# A nanobody at the surface of a DUF1488 protein

The starting design was a 123-residue nanobody set against a largely helical patch of its target, a DUF1488 family protein from Alcaligenaceae. All structures and binding outcomes described here were computed, not measured.

Target sequence: MGVDESVKYQISPARIIFSFHTAENQKVIAQVSLYALERLVGRELRNADMCLEAYVLHKEAIHSVVLDRRGTSDSELITVTLPDVLKIKLTANEASLDAS

Starting nanobody: QVQLVESGGGLVQAGGSLRLSCAASGRTGRIPVMAWFRQAPGKEREFVAAVDEDGNTSYADSVKGRFTISRDNAKNTVFLQMNSLKPEDTAVYYCAAVVLKDPYSPSLGDDYWGQGTQVTVSS

Computed backbone of the complex, before any changes:
């Protein structure tokens, strides 16, 4: 199981590239942008280790966005971006747009 | 400071269309994302749509296929084209933006909200 999961930090453009298996055991490869990760954790992420930790902490939510967007097509590389984070309210537990 | 000013709201019959606009002014720097939220009386504010500076979008399920968000990066303006309007779309619509005042400094930016514009859809 763990052999097929991978996580890589990319510098330019800054993002995490990752893979996982669906409940149907299909391998999915996707990305999440730096801004999306930062919004999920509510703080700046200044190095690769911080980005990897943020990914691990929010992995389930990030995978859920990928699965929702992939829907009926599995041929497109999906990047989880800041609009996706705003939609699913992942920041509601850590930070909020509604307060100010 | 940054100010967001919405316009384009009003009264429309069900099935009609409206186009909302929101312009950001002041010390805007870089604006990674602009979004629309709405709040009906007695209800919590809910997400409607968002668009980032690269054109990536996200929509609430209740508006997908009927609403289109877009932005003009040069004018720091976001738009919401609302088609096939329903009475349940009646709400105050709020513009929101995440603003990075120094585009070269790593930061989360600050969240800004407009005053809101009323949209009323009659049956």
């Amino acid at each position: 199981m763990g052999v097929d999961e991978s996580v890589k930090y990319q510098i330019s453009p800054a993002r995490i590239i990752f893979s996982f298996h669906t409940a149907e055991n299909q391998k999915v490869i996707a990305q999440v942008s730096l801004y999306a990760l930062e919004r999920l954790v509510g703080r700046e992420l200044r190095n690769a280790d911080m980005c990897l930790e943020a990914y691990v902490l929010h992995k389930e939510a990030i995978h859920s966005v990928v699965l929702d967007r992939r829907g009926t097509s599995d041929s497109e590389l999906i990047t989880v971006t800041l609009p996706d984070v705003l939609k699913i309210k992942l920041t509601a537990n850590e930070a909020s747009l509604d307060a100010s | 400071q940054v100010q967001l000013v919405e316009s384009g709201g009003g009264l429309v019959q069900a099935g009609g269309s409206l186009r909302l606009s929101c312009a950001a002014s002041g010390r805007t720097g870089r604006i990674p994302v602009m979004a629309w939220f709405r709040q009906a009386p007695g209800k919590e504010r809910e997400f409607v749509a968002a668009v980032d500076e690269d054109g990536n979008t996200s929509y609430a399920d209740s508006v997908k296929g009927r609403f289109t968000i877009s932005r003009d990066n040069a004018k720091n303006t976001v738009f919401l084209q609302m088609n096939s309007l329903k009475p349940e779309d009646t709400a105050v619509y709020y513009c929101a933006a995440v603003v990075l005042k120094d585009p070269y400094s790593p930061s989360l930016g600050d969240d800004y909200w407009g005053q809101g514009t009323q949209v009323t859809v009659s049956s």

Residues are numbered sequentially along each chain, not by an antibody scheme. In the binder's CDR1, R30 and P32 lay against target Y35, and V33 met target L82 and L86. CDR2 gathered around target P83, while framework residues F47 and D61 engaged target K87. In CDR3, L108 rested beside target E38, and D111 formed a salt bridge with target R39.

Each step edited the incumbent, meaning the best binder so far.

## The nonpolar patch and the CDR3 contacts

The first step was V33→I in CDR1, and binding was expected to fall far below the incumbent's. Valine had nestled against target L82 and L86, whereas the variant could not be placed reliably. Isoleucine is just as hydrophobic but one carbon larger, so this patch may have had little room to spare.

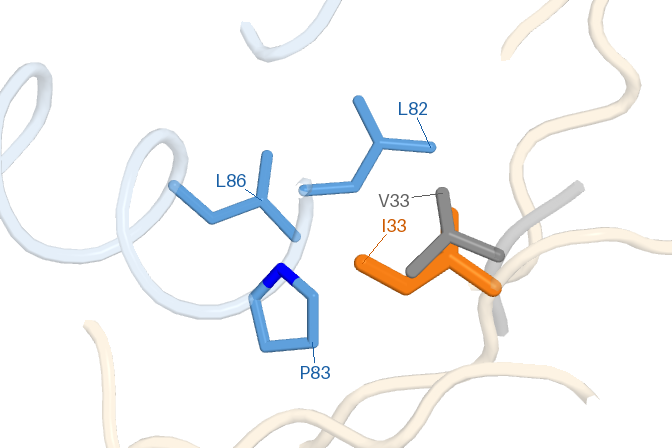
V33→I beside target L82, P83 and L86, with the old side chain gray, the new one orange and target residues blue. Dashes in these pictures mark polar contacts in a single prediction; the text follows the consensus of the predictions, so the two can differ.

Carrying L108→G in CDR3, the nanobody was predicted to be a weaker binder. Leucine had covered target E38, G42, R43 and E44, and no dependable pose emerged without it. Glycine removes the side chain and loosens the backbone, either of which could have cost the loop its hold.

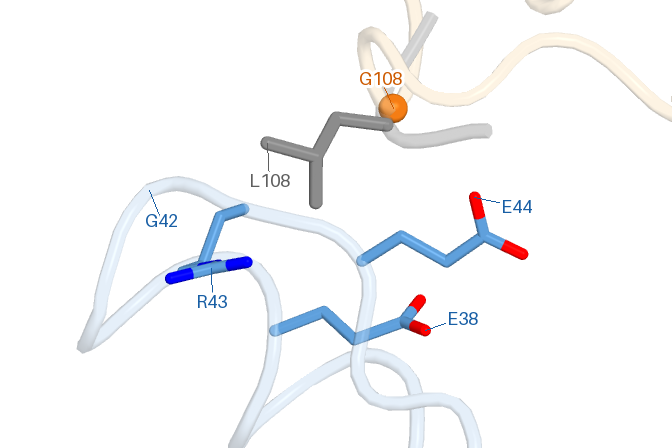
L108→G with target E38, G42, R43 and E44.

Modelling A50→S in CDR2 with L100→W in CDR3 suggested much poorer binding. A50 had sat against target P83, while L100 only grazed target Y35. The variant's placement was uncertain. A hydroxyl against the nonpolar proline ring or a bulky indole in the loop might have been responsible, but the two were not tested apart.

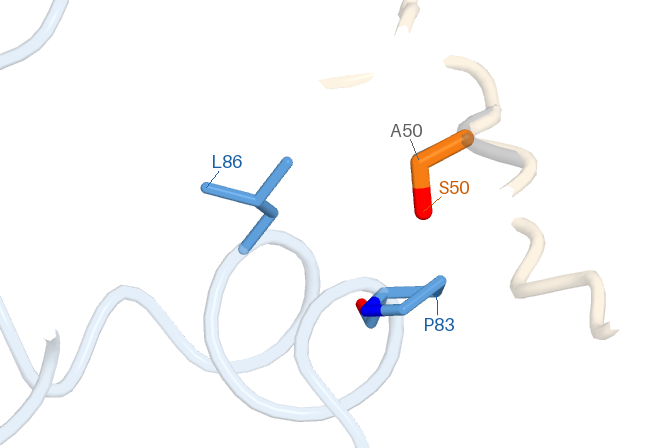
A50→S near target P83 and L86, with the variant laid onto the earlier pose.

The next step paired D52→T in CDR2 with D111→E in CDR3, and the predicted outcome was a steep decline. D52 had contacted target P83, and D111 had paired with target R39 while touching target L97. One edit removed a charge and the other moved a charge outward. With no trustworthy pose, neither could be singled out, and the starting design remained the incumbent.

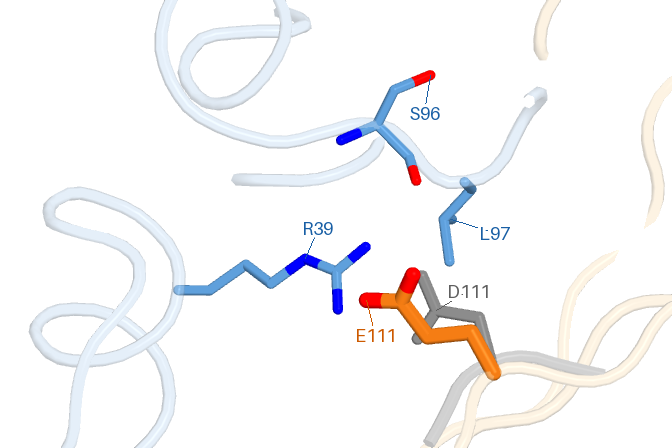
D111→E near target R39, S96 and L97, with the variant laid onto the earlier pose.

## The rim around target Y35, E44 and T81

Together, L100→K and P106→G in CDR3 seemed to leave predicted affinity higher, and both were carried forward. K100 made no lasting target contact, G106 brushed target E44 as proline had, and binder P32 lost its contact with target Y35. These contacts did not explain the gain, though an exposed lysine or a more flexible loop might have helped.

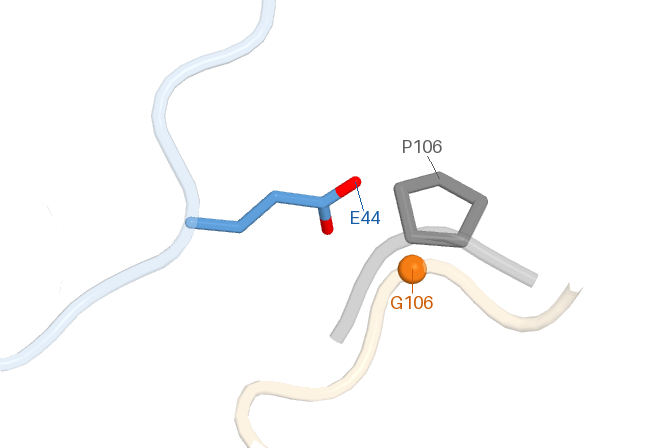
P106→G beside target E44.

With N56→D in CDR2, binding was expected to decrease relative to the new incumbent. Both side chains lay against target T81, but contacts moved elsewhere. Binder R30 left target Y35 and binder V33 left target P83, while binder P32 regained Y35 and binder S58 hydrogen-bonded to target D84. A negative charge may have been unwelcome near that acidic residue.

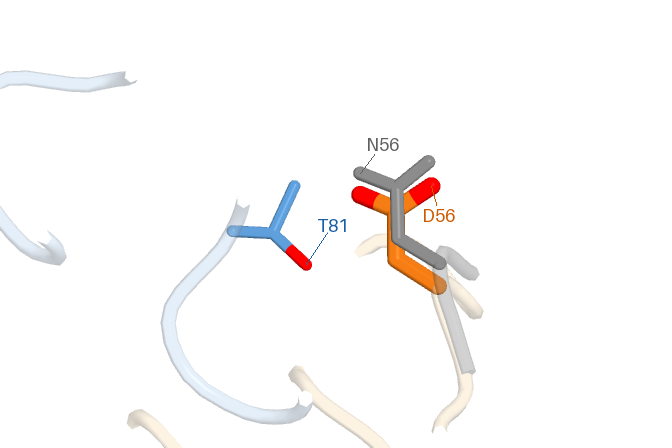
N56→D beside target T81.

Bearing R30→Y in CDR1 and D110→M in CDR3, the nanobody was predicted to bind far more weakly. R30 had both hydrogen-bonded to target Y35 and leaned on it, whereas D110 had no regular partner. No convincing pose was found. Both edits replaced a charged residue with a more hydrophobic one, and their effects could not be separated.

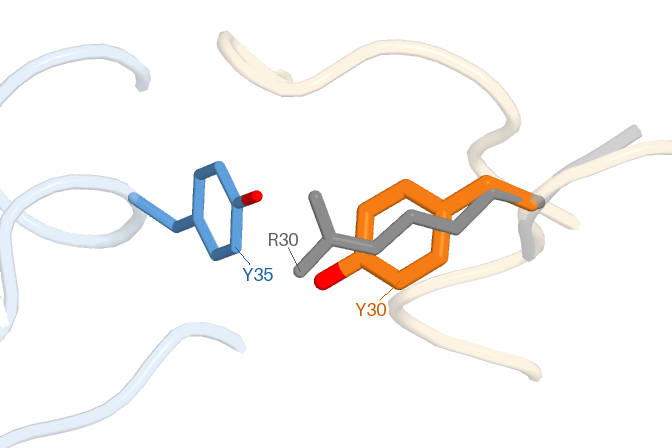
R30→Y beside target Y35, with the variant laid onto the earlier pose.

The calculation for N56→Q suggested poorer binding. The longer amide only skimmed target T81 and P83. Binder S58 gained contact with target D84, but binder D111 and W113 came away from target L97. Taken with the aspartate result, this implied that the site suited asparagine's combination of short reach and neutrality.

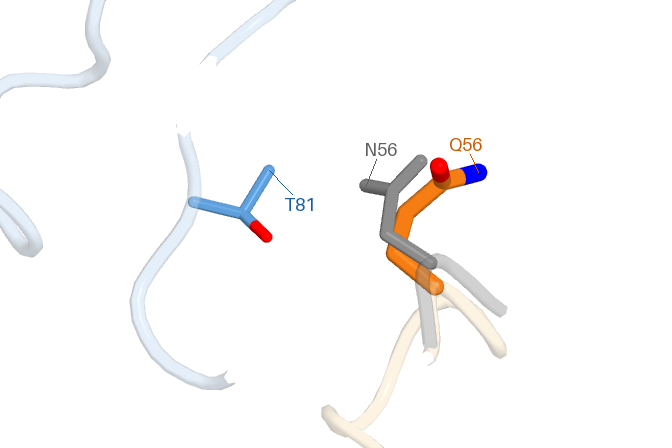
N56→Q beside target T81.

## CDR3 and the neighboring CDR2 surface

Another step made D110→A in CDR3, and the computed outcome was a decline. Alanine lightly touched target R39, and the pose shifted. Binder V33 lost target L86 and binder L108 lost target E38 and G42, while binder S58, V98 and P103 picked up contacts. Although it had no steady target partner, D110 may have helped to shape the loop.

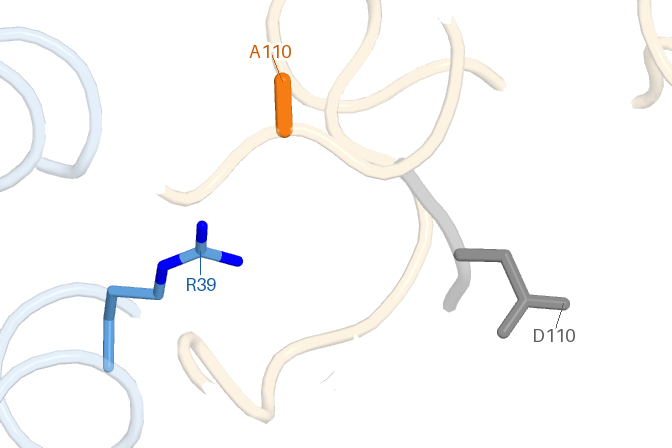
D110→A near target R39, with the old binder laid onto the new pose.

It seemed that S105→T in CDR3 left modelled affinity higher, and the edit joined K100 and G106 in the incumbent. Neither serine nor threonine touched the target consistently. Binder P32 and L108 settled onto target Y35 as binder R30 withdrew, and L108 gave up its packing against target E38. The branched threonine perhaps acted indirectly, by biasing the loop's conformation.

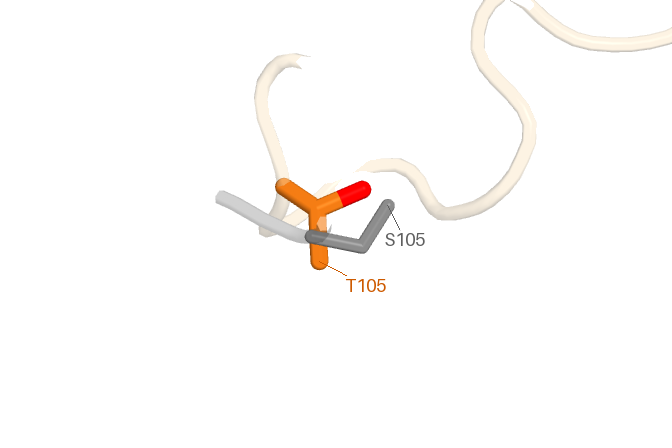
S105→T, with no target residue close enough to be drawn.

Once D52→E and Y59→K were made in CDR2, binding was expected to drop sharply. D52 had rested on target P83, and the backbone of Y59 had hydrogen-bonded to target K87. The variant had no reliable placement. Glutamate might have crowded the proline, or the new lysine might have repelled K87.

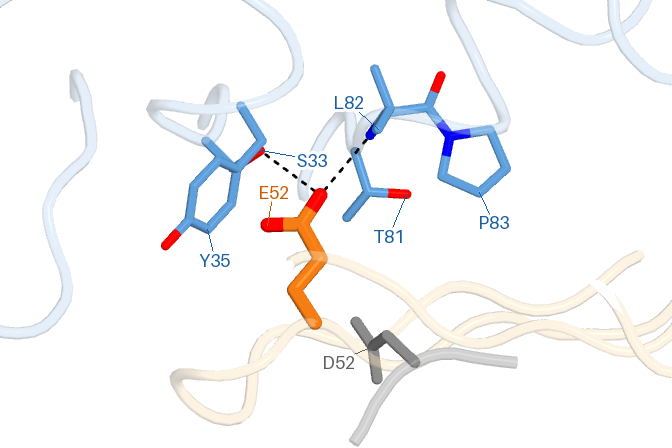
D52→E with target S33, Y35, T81, L82 and P83.

Carrying S107→T in CDR3, the nanobody was probably a weaker binder, by the model's estimate. Serine had lain against target E44 and hydrogen-bonded to it, but threonine scarcely reached it. The hydroxyl was still present, so the added methyl may have turned it away from the carboxylate.

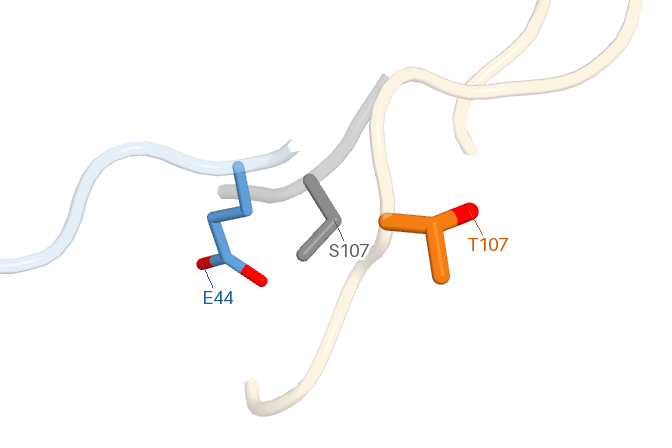
S107→T beside target E44, with the old binder laid onto the new pose.

Modelling V51→T in CDR2 with G106→A in CDR3 suggested much poorer binding. Position 51 grazed target P83 before and after, and position 106 traded faint contacts with target Y35 and E38 for one with target E44. Such small differences did not account for the loss.

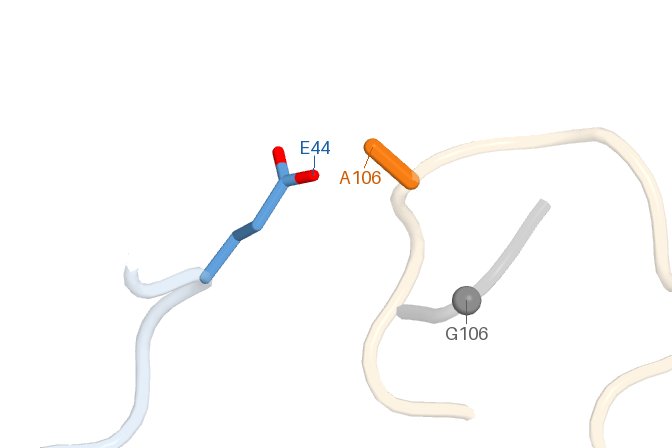
G106→A near target E44, with the old binder laid onto the new pose.

## The charged edge at target E38, R39 and E44

The next edit was S107→H in CDR3, and the predicted outcome was an improvement, so it was kept. Where serine had engaged only target E44, histidine hydrogen-bonded to both target E38 and E44 and packed against them. Its polar ring plausibly spanned a gap that neither serine nor threonine could.

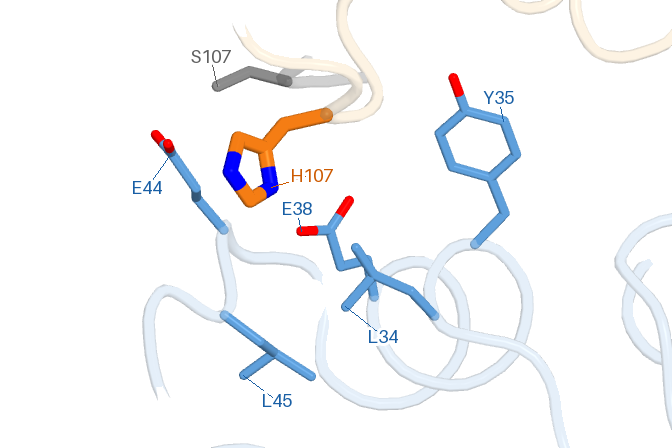
S107→H with target L34, Y35, E38, E44 and L45.

Combining L108→S and D111→E in CDR3 appeared to leave computed affinity far lower. In the incumbent, L108 lay against target Y35, R39 and L82, with its backbone hydrogen-bonded to target E38. Serine touched only E38. E111 kept the salt bridge to target R39 and added one to target K89, yet the pose shifted and binder H107 lost its hydrogen bond to target E44. The extra charge pair may have been a poor trade for leucine's packing, although either edit could have contributed.

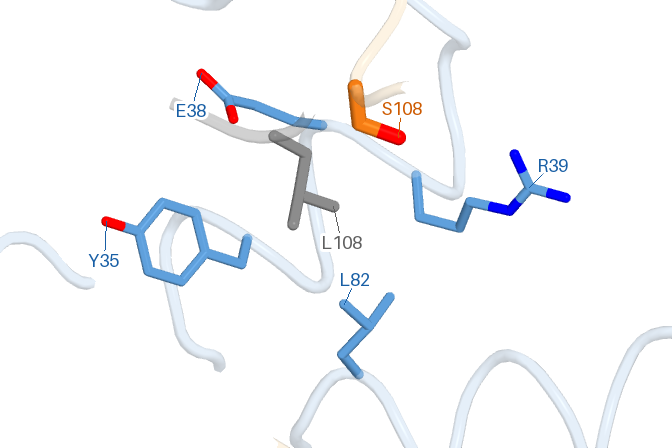
L108→S with target Y35, E38, R39 and L82.

With H107→L and L108→G in CDR3, binding was expected to decrease greatly. L107 could not donate side-chain hydrogen bonds to the target glutamates and merely brushed E44, while G108 held no stable contact. Binder R30 returned to target Y35, apparently without making up for the lost polar and nonpolar contacts.

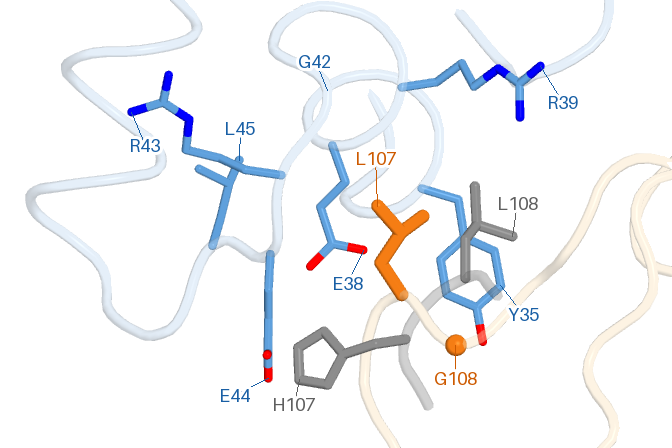
H107→L and L108→G with target Y35, E38, R39, G42, R43, E44 and L45.

## The whole interface

The best design carried L100→K, S105→T, P106→G and S107→H, all in CDR3. It was predicted to bind far better than the start, and its interface was modelled with confidence.

Final nanobody: QVQLVESGGGLVQAGGSLRLSCAASGRTGRIPVMAWFRQAPGKEREFVAAVDEDGNTSYADSVKGRFTISRDNAKNTVFLQMNSLKPEDTAVYYCAAVVKKDPYTGHLGDDYWGQGTQVTVSS

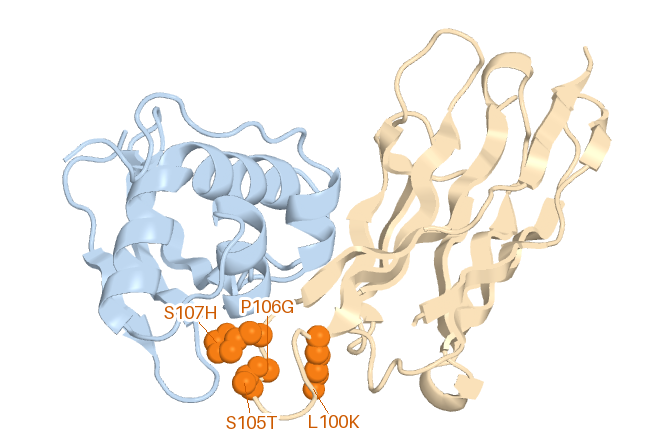
The final complex, with the target pale blue, the binder pale orange and side chains that differ from the start as orange spheres.

The predictions favored a close fit over target L82, P83 and L86, supplied by the binder's compact V33, A50, D52 and S58 and its aromatic F47. Beside target T81, they preferred the short, neutral amide of binder N56. The target's basic residues met acidic partners: R39 paired with binder D111, K87 with binder D61, and K89 with the binder's own framework E44.

In CDR3, the predictions favored histidine at 107, able to hydrogen-bond to both target E38 and E44, and a hydrophobic leucine at 108 against target Y35, R39 and L82. They disfavored isoleucine at binder position 33, an acid or a longer amide at 56, threonine at 107, loss of the side chain at 108 and alanine at 110. Lengthening the acids at 52 and 111 also fared poorly, though only tested alongside other edits. Even CDR3 residues with little target contact mattered to the predictions, probably through the way they presented the loop.